Shaping a minibinder against a DUF3859 domain

The surface this binder covers belongs to a DUF3859 domain-containing protein from Paracoccaceae. It combines proline-rich loops, an exposed phenylalanine and strands that carry both acidic and nonpolar side chains. The 65-residue binder meets it with two helices and a short C-terminal strand. All structures and binding outcomes here are computed, not measured.

Target sequence: MSPILRLALAFCLAAPAALADPAAPALSPGIRLVDYGIYCETESVGTTPAPETSLGYIDTLPGVPQMIYRQQTIPARLGTSFGVVIEADRPIPGVRIETWKPGAARAETWYDDIFADTPQMRGFAFDYPEEIILGTWRMEAWEGDTMLYSVEFEVQPAEKLPGISSDCNLMS

Starting binder: MSALANHLFFLIYYAGKLEELIAEGEDGSDDFAHDLERFEEHLVNFRKAYARRRNGEPDDAVPVR

Predicted structure:
Amino acid sequence: MSPILRLALAFCLAAPAALADPAAPALSPGIRLVDYGIYCETESVGTTPAPETSLGYIDTLPGVPQMIYRQQTIPARLGTSFGVVIEADRPIPGVRIETWKPGAARAETWYDDIFADTPQMRGFAFDYPEEIILGTWRMEAWEGDTMLYSVEFEVQPAEKLPGISSDCNLMS
Amino acid sequence: MSALANHLFFLIYYAGKLEELIAEGEDGSDDFAHDLERFEEHLVNFRKAYARRRNGEPDDAVPVR
């Protein structure tokens, strides 16, 4: 009667090529992820107070930008803008919009209304060096305790993404 | 759903929130100020959506940061 070793379960087959991949987007019924990735910065047309964000405000953009790179990996470079384009089947008031930075104890939080059948962009722009944090970022939206969407982005050193120009007016 | 219809939905929603807060004696609260600001913004955009529809223009996307 010898004890059987319990060591083998910890080392089941690892996927050899998928190190540190961002999780697949999670969407509740009636929410669509129309687009995602890196877009060119556009000039803000205004701001809205958002006291639970780092800046205390969010920018209002003139429209939904076109994604120039449809990917969940993001270069850690000033001028990089990234996010999601979401569409819902119904109007949803008072949605809690959360951006989770790597290692944060709490989200950057903002409230907005989600329109029915209308593409809406939610994004983040690296405008200041202190905003550039390597690792896994999450962009989520919640109706009370019900998750509407959760999308991960992996922010990496820019030299690991040499083909990505995240400033449409600058050459690297 | 059109931009006009969406903004009208939110106007009705926030009008109801404001009415509820008044009934609770909370018309001086931060919640009231927030809901009033949301109502006012939807009214502005409702008027813009109406003007666009009258001019035969397509609805705008709702941009955010």
């Amino acid at each position: 009667m010898s004890p059987i070793l319990r060591l083998a379960l910890a080392f089941c087959l690892a996927a050899p090529a998928a190190l540190a991949d961002p999780a697949a987007p999670a969407l509740s019924p009636g929410i669509r992820l129309v687009d995602y990735g890196i877009y060119c910065e556009t000039e803000s047309v205004g701001t809205t107070p958002a006291p639970e964000t780092s800046l205390g405000y969010i920018d209002t953009l003139p429209g939904v930008p076109q994604m120039i790179y449809r990917q969940q990996t993001i270069p850690a470079r000033l001028g990089t803008s990234f996010g999601v384009v979401i569409e819902a089947d119904r109007p949803i008031p008072g949605v809690r919009i959360e951006t989770w930075k790597p290692g944060a104890a709490r989200a950057e939080t903002w409230y907005d209304d989600i329109f029915a059948d209308t593409p809406q962009m939610r994004g983040f722009a690296f405008d200041y060096p202190e905003e550039i944090i390597l690792g896994t970022w999450r962009m989520e939206a919640w109706e009370g305790d019900t998750m509407l969407y959760s999308v991960e982005f992996e922010v990496q050193p820019a030299e690991k993404l040499p083909g990505i120009s995240s400033d449409c007016n600058l050459m690297s | 759903m059109s931009a006009l219809a969406n903004h009208l939905f939110f106007l009705i929603y926030y009008a109801g929130k404001l009415e509820e807060l008044i009934a609770e004696g909370e018309d001086g609260s931060d919640d009231f100020a927030h809901d009033l600001e949301r109502f006012e913004e939807h009214l502005v955009n409702f008027r813009k959506a109406y003007a666009r529809r009258r001019n035969g223009e397509p609805d705008d996307a709702v941009p955010v940061r």

Each trial is compared with the parent sequence, the best design up to that point, and its replacements carry forward only if it improves on that parent. Replacements always refer to the binder.

Does E37Q+R38L+H42N+R65L make this a weaker binder? Yes, it is predicted to be weaker. In the second helix, Leu38 loses arginine's salt bridges to target Asp112 and Asp113, and Asn42 loses histidine's hydrogen bond to Asp113. At the C-terminus, Leu65 gives up a backbone bond to target Asp59. The lost polar contacts plausibly matter, though no replacement is isolated.

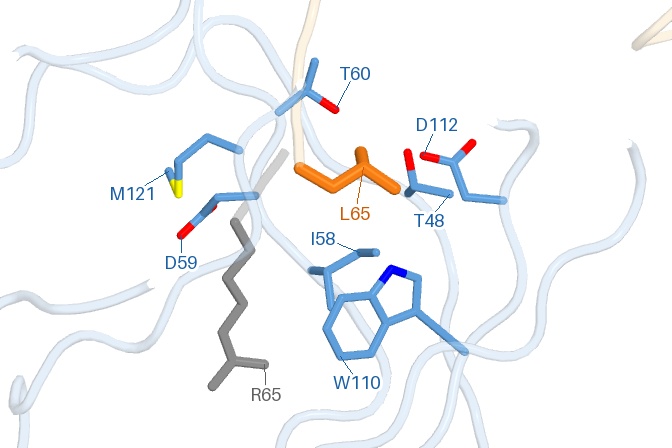
R65L near target Ile58, Thr60 and Asp112, with the old side chain gray, the new one orange and target residues blue. In every panel, a dashed line is a polar contact in that particular model; a bond that most other predictions lack is treated as absent in the text.

What does F10L do to binding? It weakens predicted binding. Phe10, in the binder's first helix, lies against target Pro91, Ile92, Pro93, Asp113 and Phe115. Leucine no longer reaches Pro91 or Ile92, which suggests that being nonpolar is not enough and that phenylalanine's shape matters.

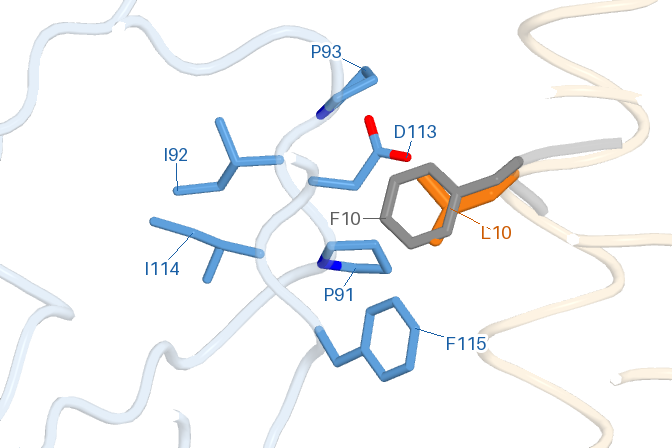
F10L among target Pro91, Ile92, Pro93 and Phe115.

Is N6D+F10Y+E37V+R65H likely to gain or lose affinity? It is likely to lose a great deal. In the first helix, Asp6 lacks asparagine's hydrogen bond to the backbone of target Ala116, as fits a side chain that normally cannot donate one. Binder Met1 also lets go. Tyr10 and His65 form new hydrogen bonds, but these do not rescue the combination.

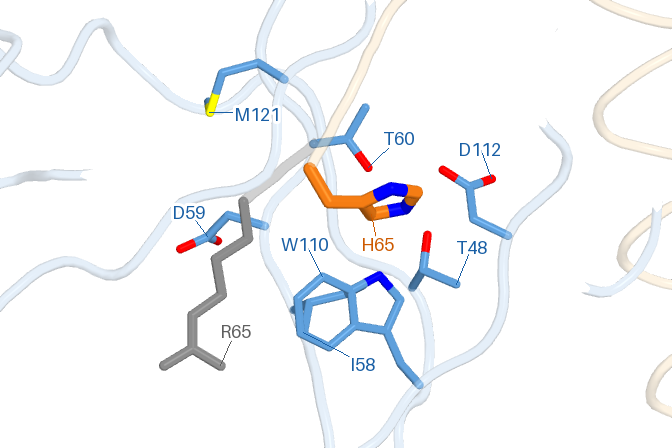
R65H near target Ile58, Trp110 and Asp112.

Does F10L+E37D+R38Q+H42M weaken the binder? Yes, predicted binding is far weaker. The variant cannot be placed reliably on the target, so its contacts are unknown. It may suffer from combining the unfavorable Leu10 with the removal of Arg38 and His42, both partners of target Asp113.

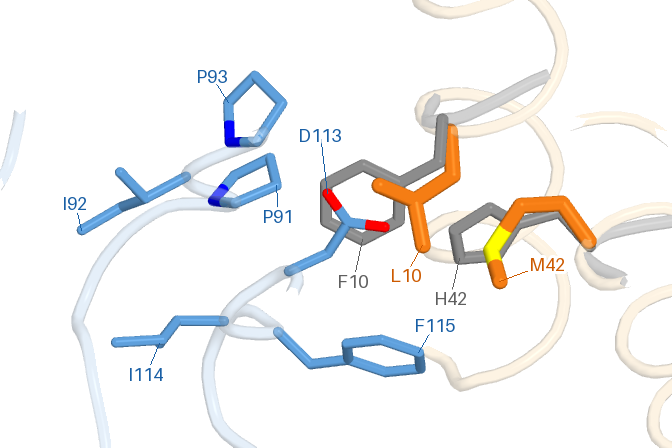
F10L and H42M laid onto the parent's pose, near target Pro93, Asp113 and Phe115.

How does F9N+Y14K+P63L+V64I affect binding? It sharply weakens predicted binding, and again no dependable binding position emerges. The first helix loses Phe9, which rests on target Pro91 and Pro93, and Tyr14, which hydrogen-bonds to target Asp113. The strand changes too, so the cause remains open.

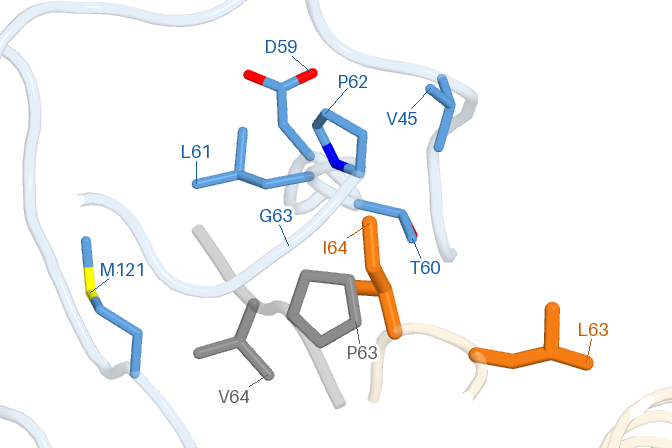
V64I and P63L laid onto the parent's pose, near target Leu61, Pro62 and Met121.

Should A3H+F46L+V62L+V64Y gain or lose affinity? It is likely to gain. His3, in the first helix, reaches target Thr118, as does the longer Leu62 in the strand, which keeps valine's contacts with target Phe115 and Gln120. Tyr64 trades valine's packing for a backbone bond to target Leu61, while Leu46 stays off the interface. Wider coverage around Thr118 may explain the gain, but the credit belongs to the set. This becomes the parent sequence, with its Arg65 now resting on target Trp110.

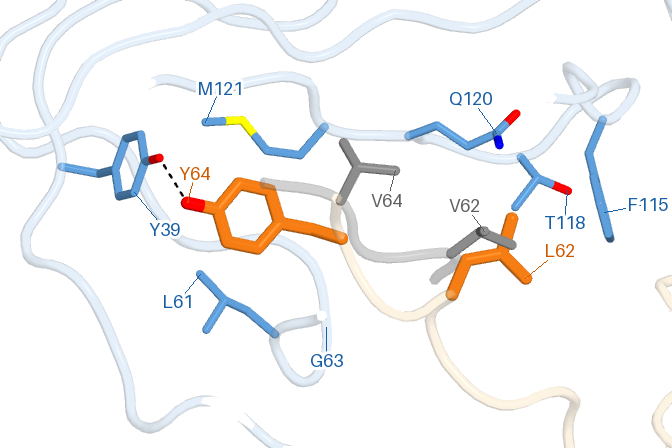
V64Y and V62L near target Leu61, Phe115, Thr118 and Gln120.

Does N6Q+L62D+Y64D+R65D make binding weaker? Yes, the prediction is weaker. Gln6 preserves the bond to target Ala116, but the now acidic strand loses nearly all contact and the binder shifts. Carboxylates are probably poor partners for a surface that mixes nonpolar groups with its own negative charges.

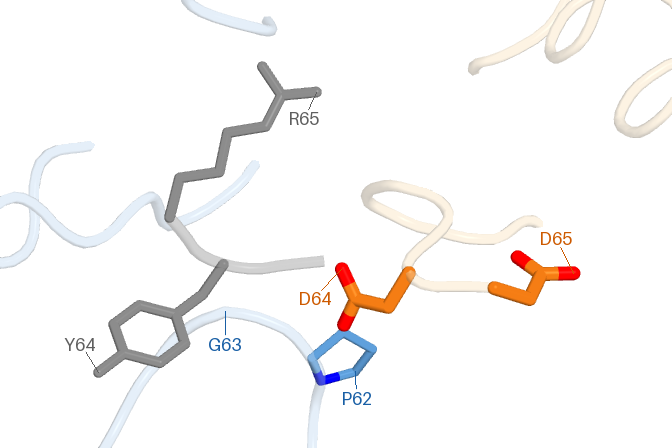
R65D and Y64D near target Pro62 and Gly63, with the old binder laid onto the new pose.

What does F9L do to binding? It greatly weakens predicted binding. Phenylalanine covers target Pro91 and Pro93, whereas leucine only grazes Pro91, and binder Asn6 loses its packing against target Ala116. Aromatic faces stack well on proline rings, which may explain so large a cost from a single replacement.

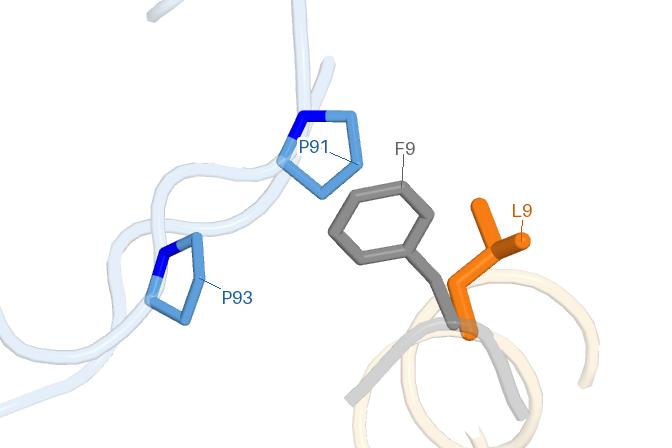
F9L beside target Pro91 and Pro93.

Is F9M+Y13W+L62H+R65Q likely to gain or lose affinity? A large loss is likely. Met9 keeps target Pro91 but misses Pro93, although Trp13, a helical turn along, holds Pro93 and adds Gly94. His62 abandons leucine's site around target Phe115, and Gln65 makes only glancing contacts. Poorer nonpolar packing in both helix and strand may be responsible.

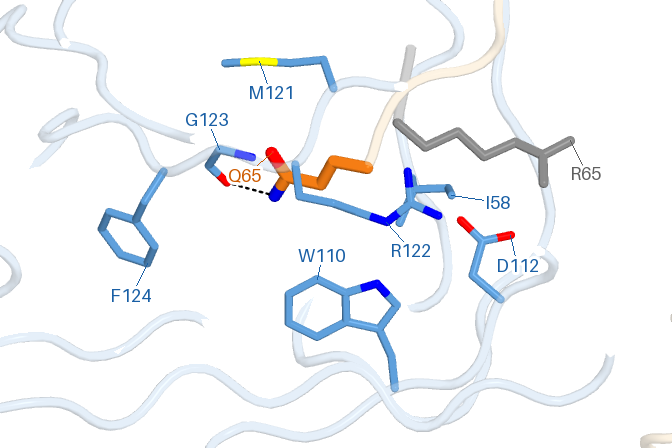
R65Q near target Ile58, Trp110 and Arg122.

Does M1Y+Y14R+Y64N+R65H weaken the binder? Yes, modelled binding is weaker. Tyr1 retains methionine's contacts, Arg14 turns a hydrogen bond with target Asp113 into a salt bridge, and Asn64 and His65 both add hydrogen bonds to the backbone of target Met121. These contacts look favorable and do not explain the loss.

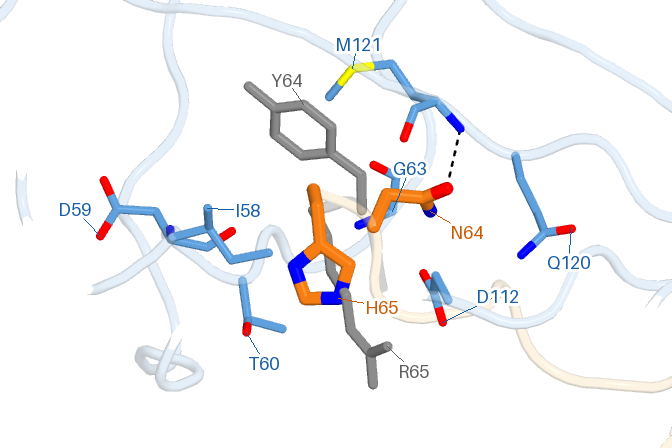
R65H and Y64N near target Ile58, Thr60, Gly63 and Met121.

What does P63A do to binding? It strengthens predicted binding. The binder's proline only brushes the target, while alanine forms a backbone bond with target Leu61 and nestles against target Val64 and Met121. Proline has no amide hydrogen and restricts the backbone, so removing it probably lets the strand pair more fully.

This is the new parent sequence, and its whole strand sits differently. Binder Leu62 bonds to the backbone of target Met121, and binder Tyr64 to those of Met121 and Gly123. Binder Arg65 now forms salt bridges with target Glu41, Asp59 and Asp127.

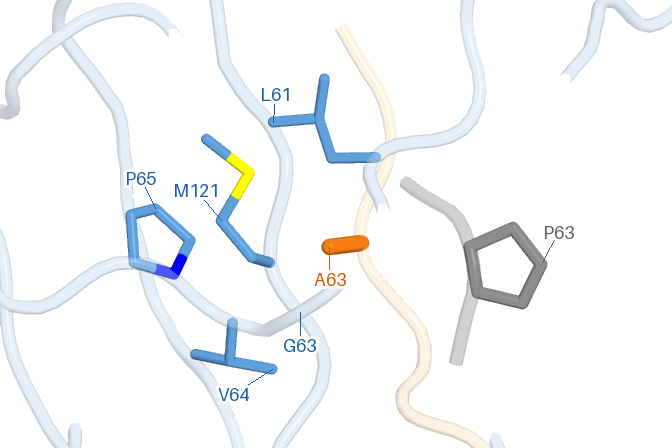
P63A near target Leu61, Val64 and Met121, with the old binder laid onto the new pose.

Should H7S+F10I+R38N+R65S gain or lose affinity? It is expected to lose heavily. The modelled placement is too uncertain to read contacts from. The replacements remove the binder's His7 and Phe10 rings from beside target Phe115, along with both salt-bridging arginines, so several anchors probably fail together.

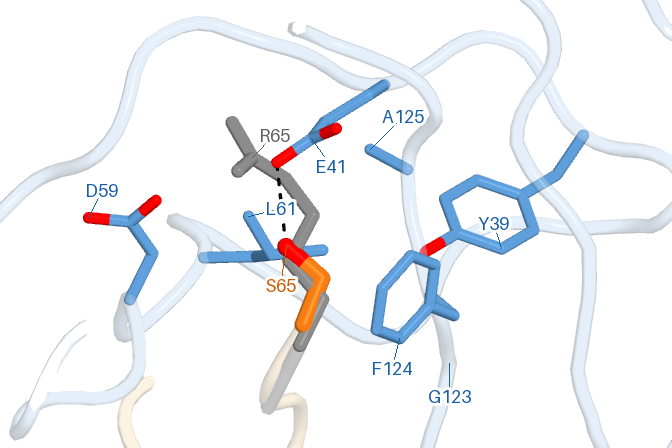
R65S near target Glu41, Asp59 and Leu61.

Does R65F make this a weaker binder? Yes, predicted binding is weaker. Arginine's salt bridges to target Glu41, Asp59 and Asp127 disappear, as do its bonds to the backbones of Thr42 and Asp59. Phenylalanine merely skims target Ile58 and its neighbors. This acidic site appears to favor arginine's charge and hydrogen-bond donors over a nonpolar ring.

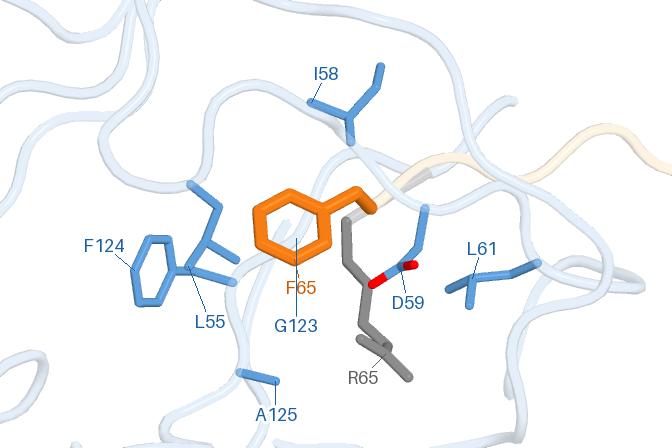
R65F near target Ile58, Asp59 and Leu61.

How does H3A+G16A+A61V+Y64I affect binding? It greatly weakens predicted binding. Ala3 loses histidine's contacts with target Phe115 and Thr118, and binder Leu62 slips off both. Ile64 keeps tyrosine's backbone bonds but exchanges target Thr60 for Arg122. Val61, just before the strand, moves from target Gly63 to Val64, and Ala16 makes no lasting contact. Uncovering Phe115 and Thr118 is one plausible cause.

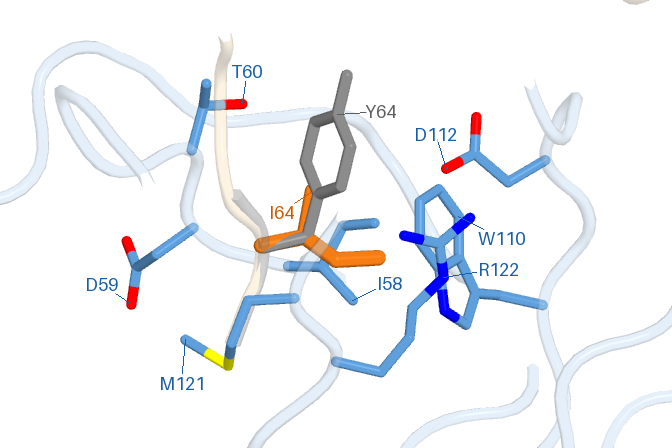
Y64I near target Ile58, Thr60, Trp110 and Arg122.

Is N6S+F10W+R38Y+R65M likely to gain or lose affinity? It is likely to lose much of it. No trustworthy arrangement of the complex emerges. Tryptophan may be too bulky for the site Phe10 fills, but the binder also gives up Asn6 and both salt-bridging arginines, so that idea is untested.

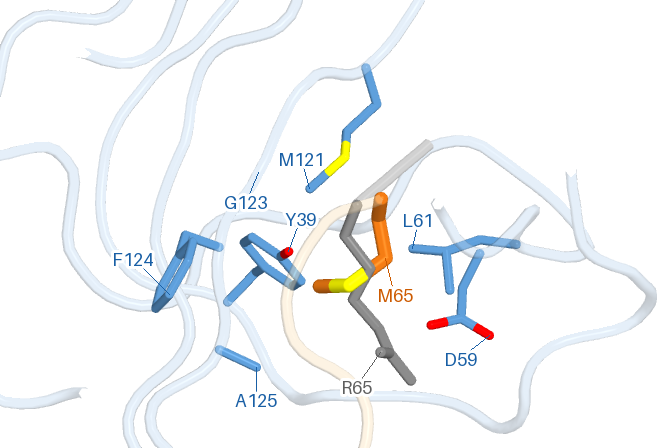
R65M near target Asp59, Leu61 and Gly123.

Does F10M+A61V+L62F+A63Q weaken the binder? Yes, by a wide margin in the prediction. Met10 misses target Ile92 and Ile114. Phe62 and Gln63 lose the backbone bonds to target Met121 and Leu61, and Phe62 leaves the site by target Phe115. Larger side chains may keep this part of the strand from seating.

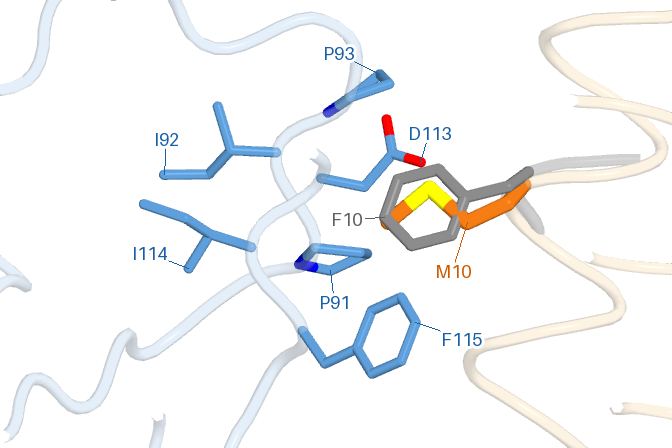
F10M among target Pro91, Ile92, Pro93 and Phe115.

What does N6H+R38H+A63V+R65K do to binding? It severely weakens predicted binding. His6 keeps the bond to target Ala116, but His38 loses the salt bridge to target Asp113, Val63 loses the backbone bond to target Leu61, and the binder shifts. Lys65 pairs with target Asp112 instead of arginine's acidic partners, hinting that positive charge alone does not secure that site.

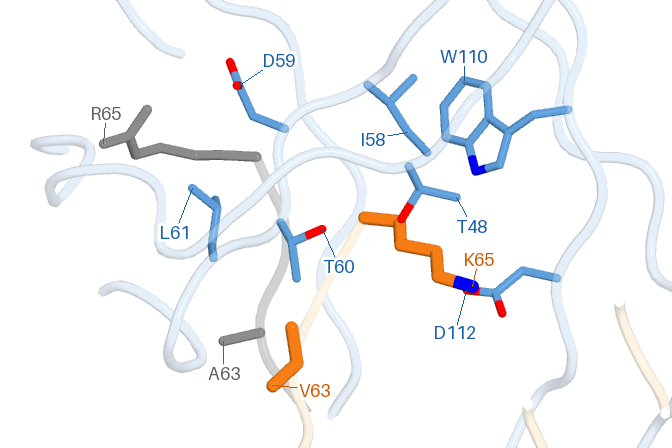
R65K and A63V near target Ile58, Thr60 and Asp112, with the old binder laid onto the new pose.

The best design overall carries A3H+F46L+V62L+P63A+V64Y. It is predicted to bind better than the starting design, with a confidently modelled interface.

Final binder: MSHLANHLFFLIYYAGKLEELIAEGEDGSDDFAHDLERFEEHLVNLRKAYARRRNGEPDDALAYR

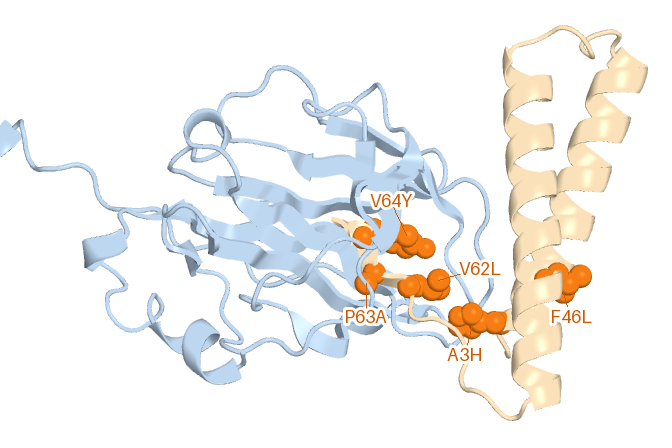
The final complex, with the target pale blue, the binder pale orange and side chains that differ from the start as orange spheres.

The predictions favor phenylalanine at binder positions 9 and 10, over the target's Pro91 loop and, for position 10, Phe115 as well. They also favor alanine at 63, which appears to let the strand pair with the target's backbone, and arginine at 65, facing target Glu41, Asp59 and Asp127. Single replacements support each of these choices.

Evidence from combined replacements is less direct. It favors binder His3 and Leu62 around target Phe115 and Thr118, Tyr64 against target Ile58 and Trp110, and a hydrogen-bond donor at 6 for target Ala116. Binder Tyr14, Arg38 and His42 supply the polar partners for target Asp113. The predictions argue against leucine at 9 or 10, proline at 63, an acidic strand, and stripping positive charge from beside the target's aspartates.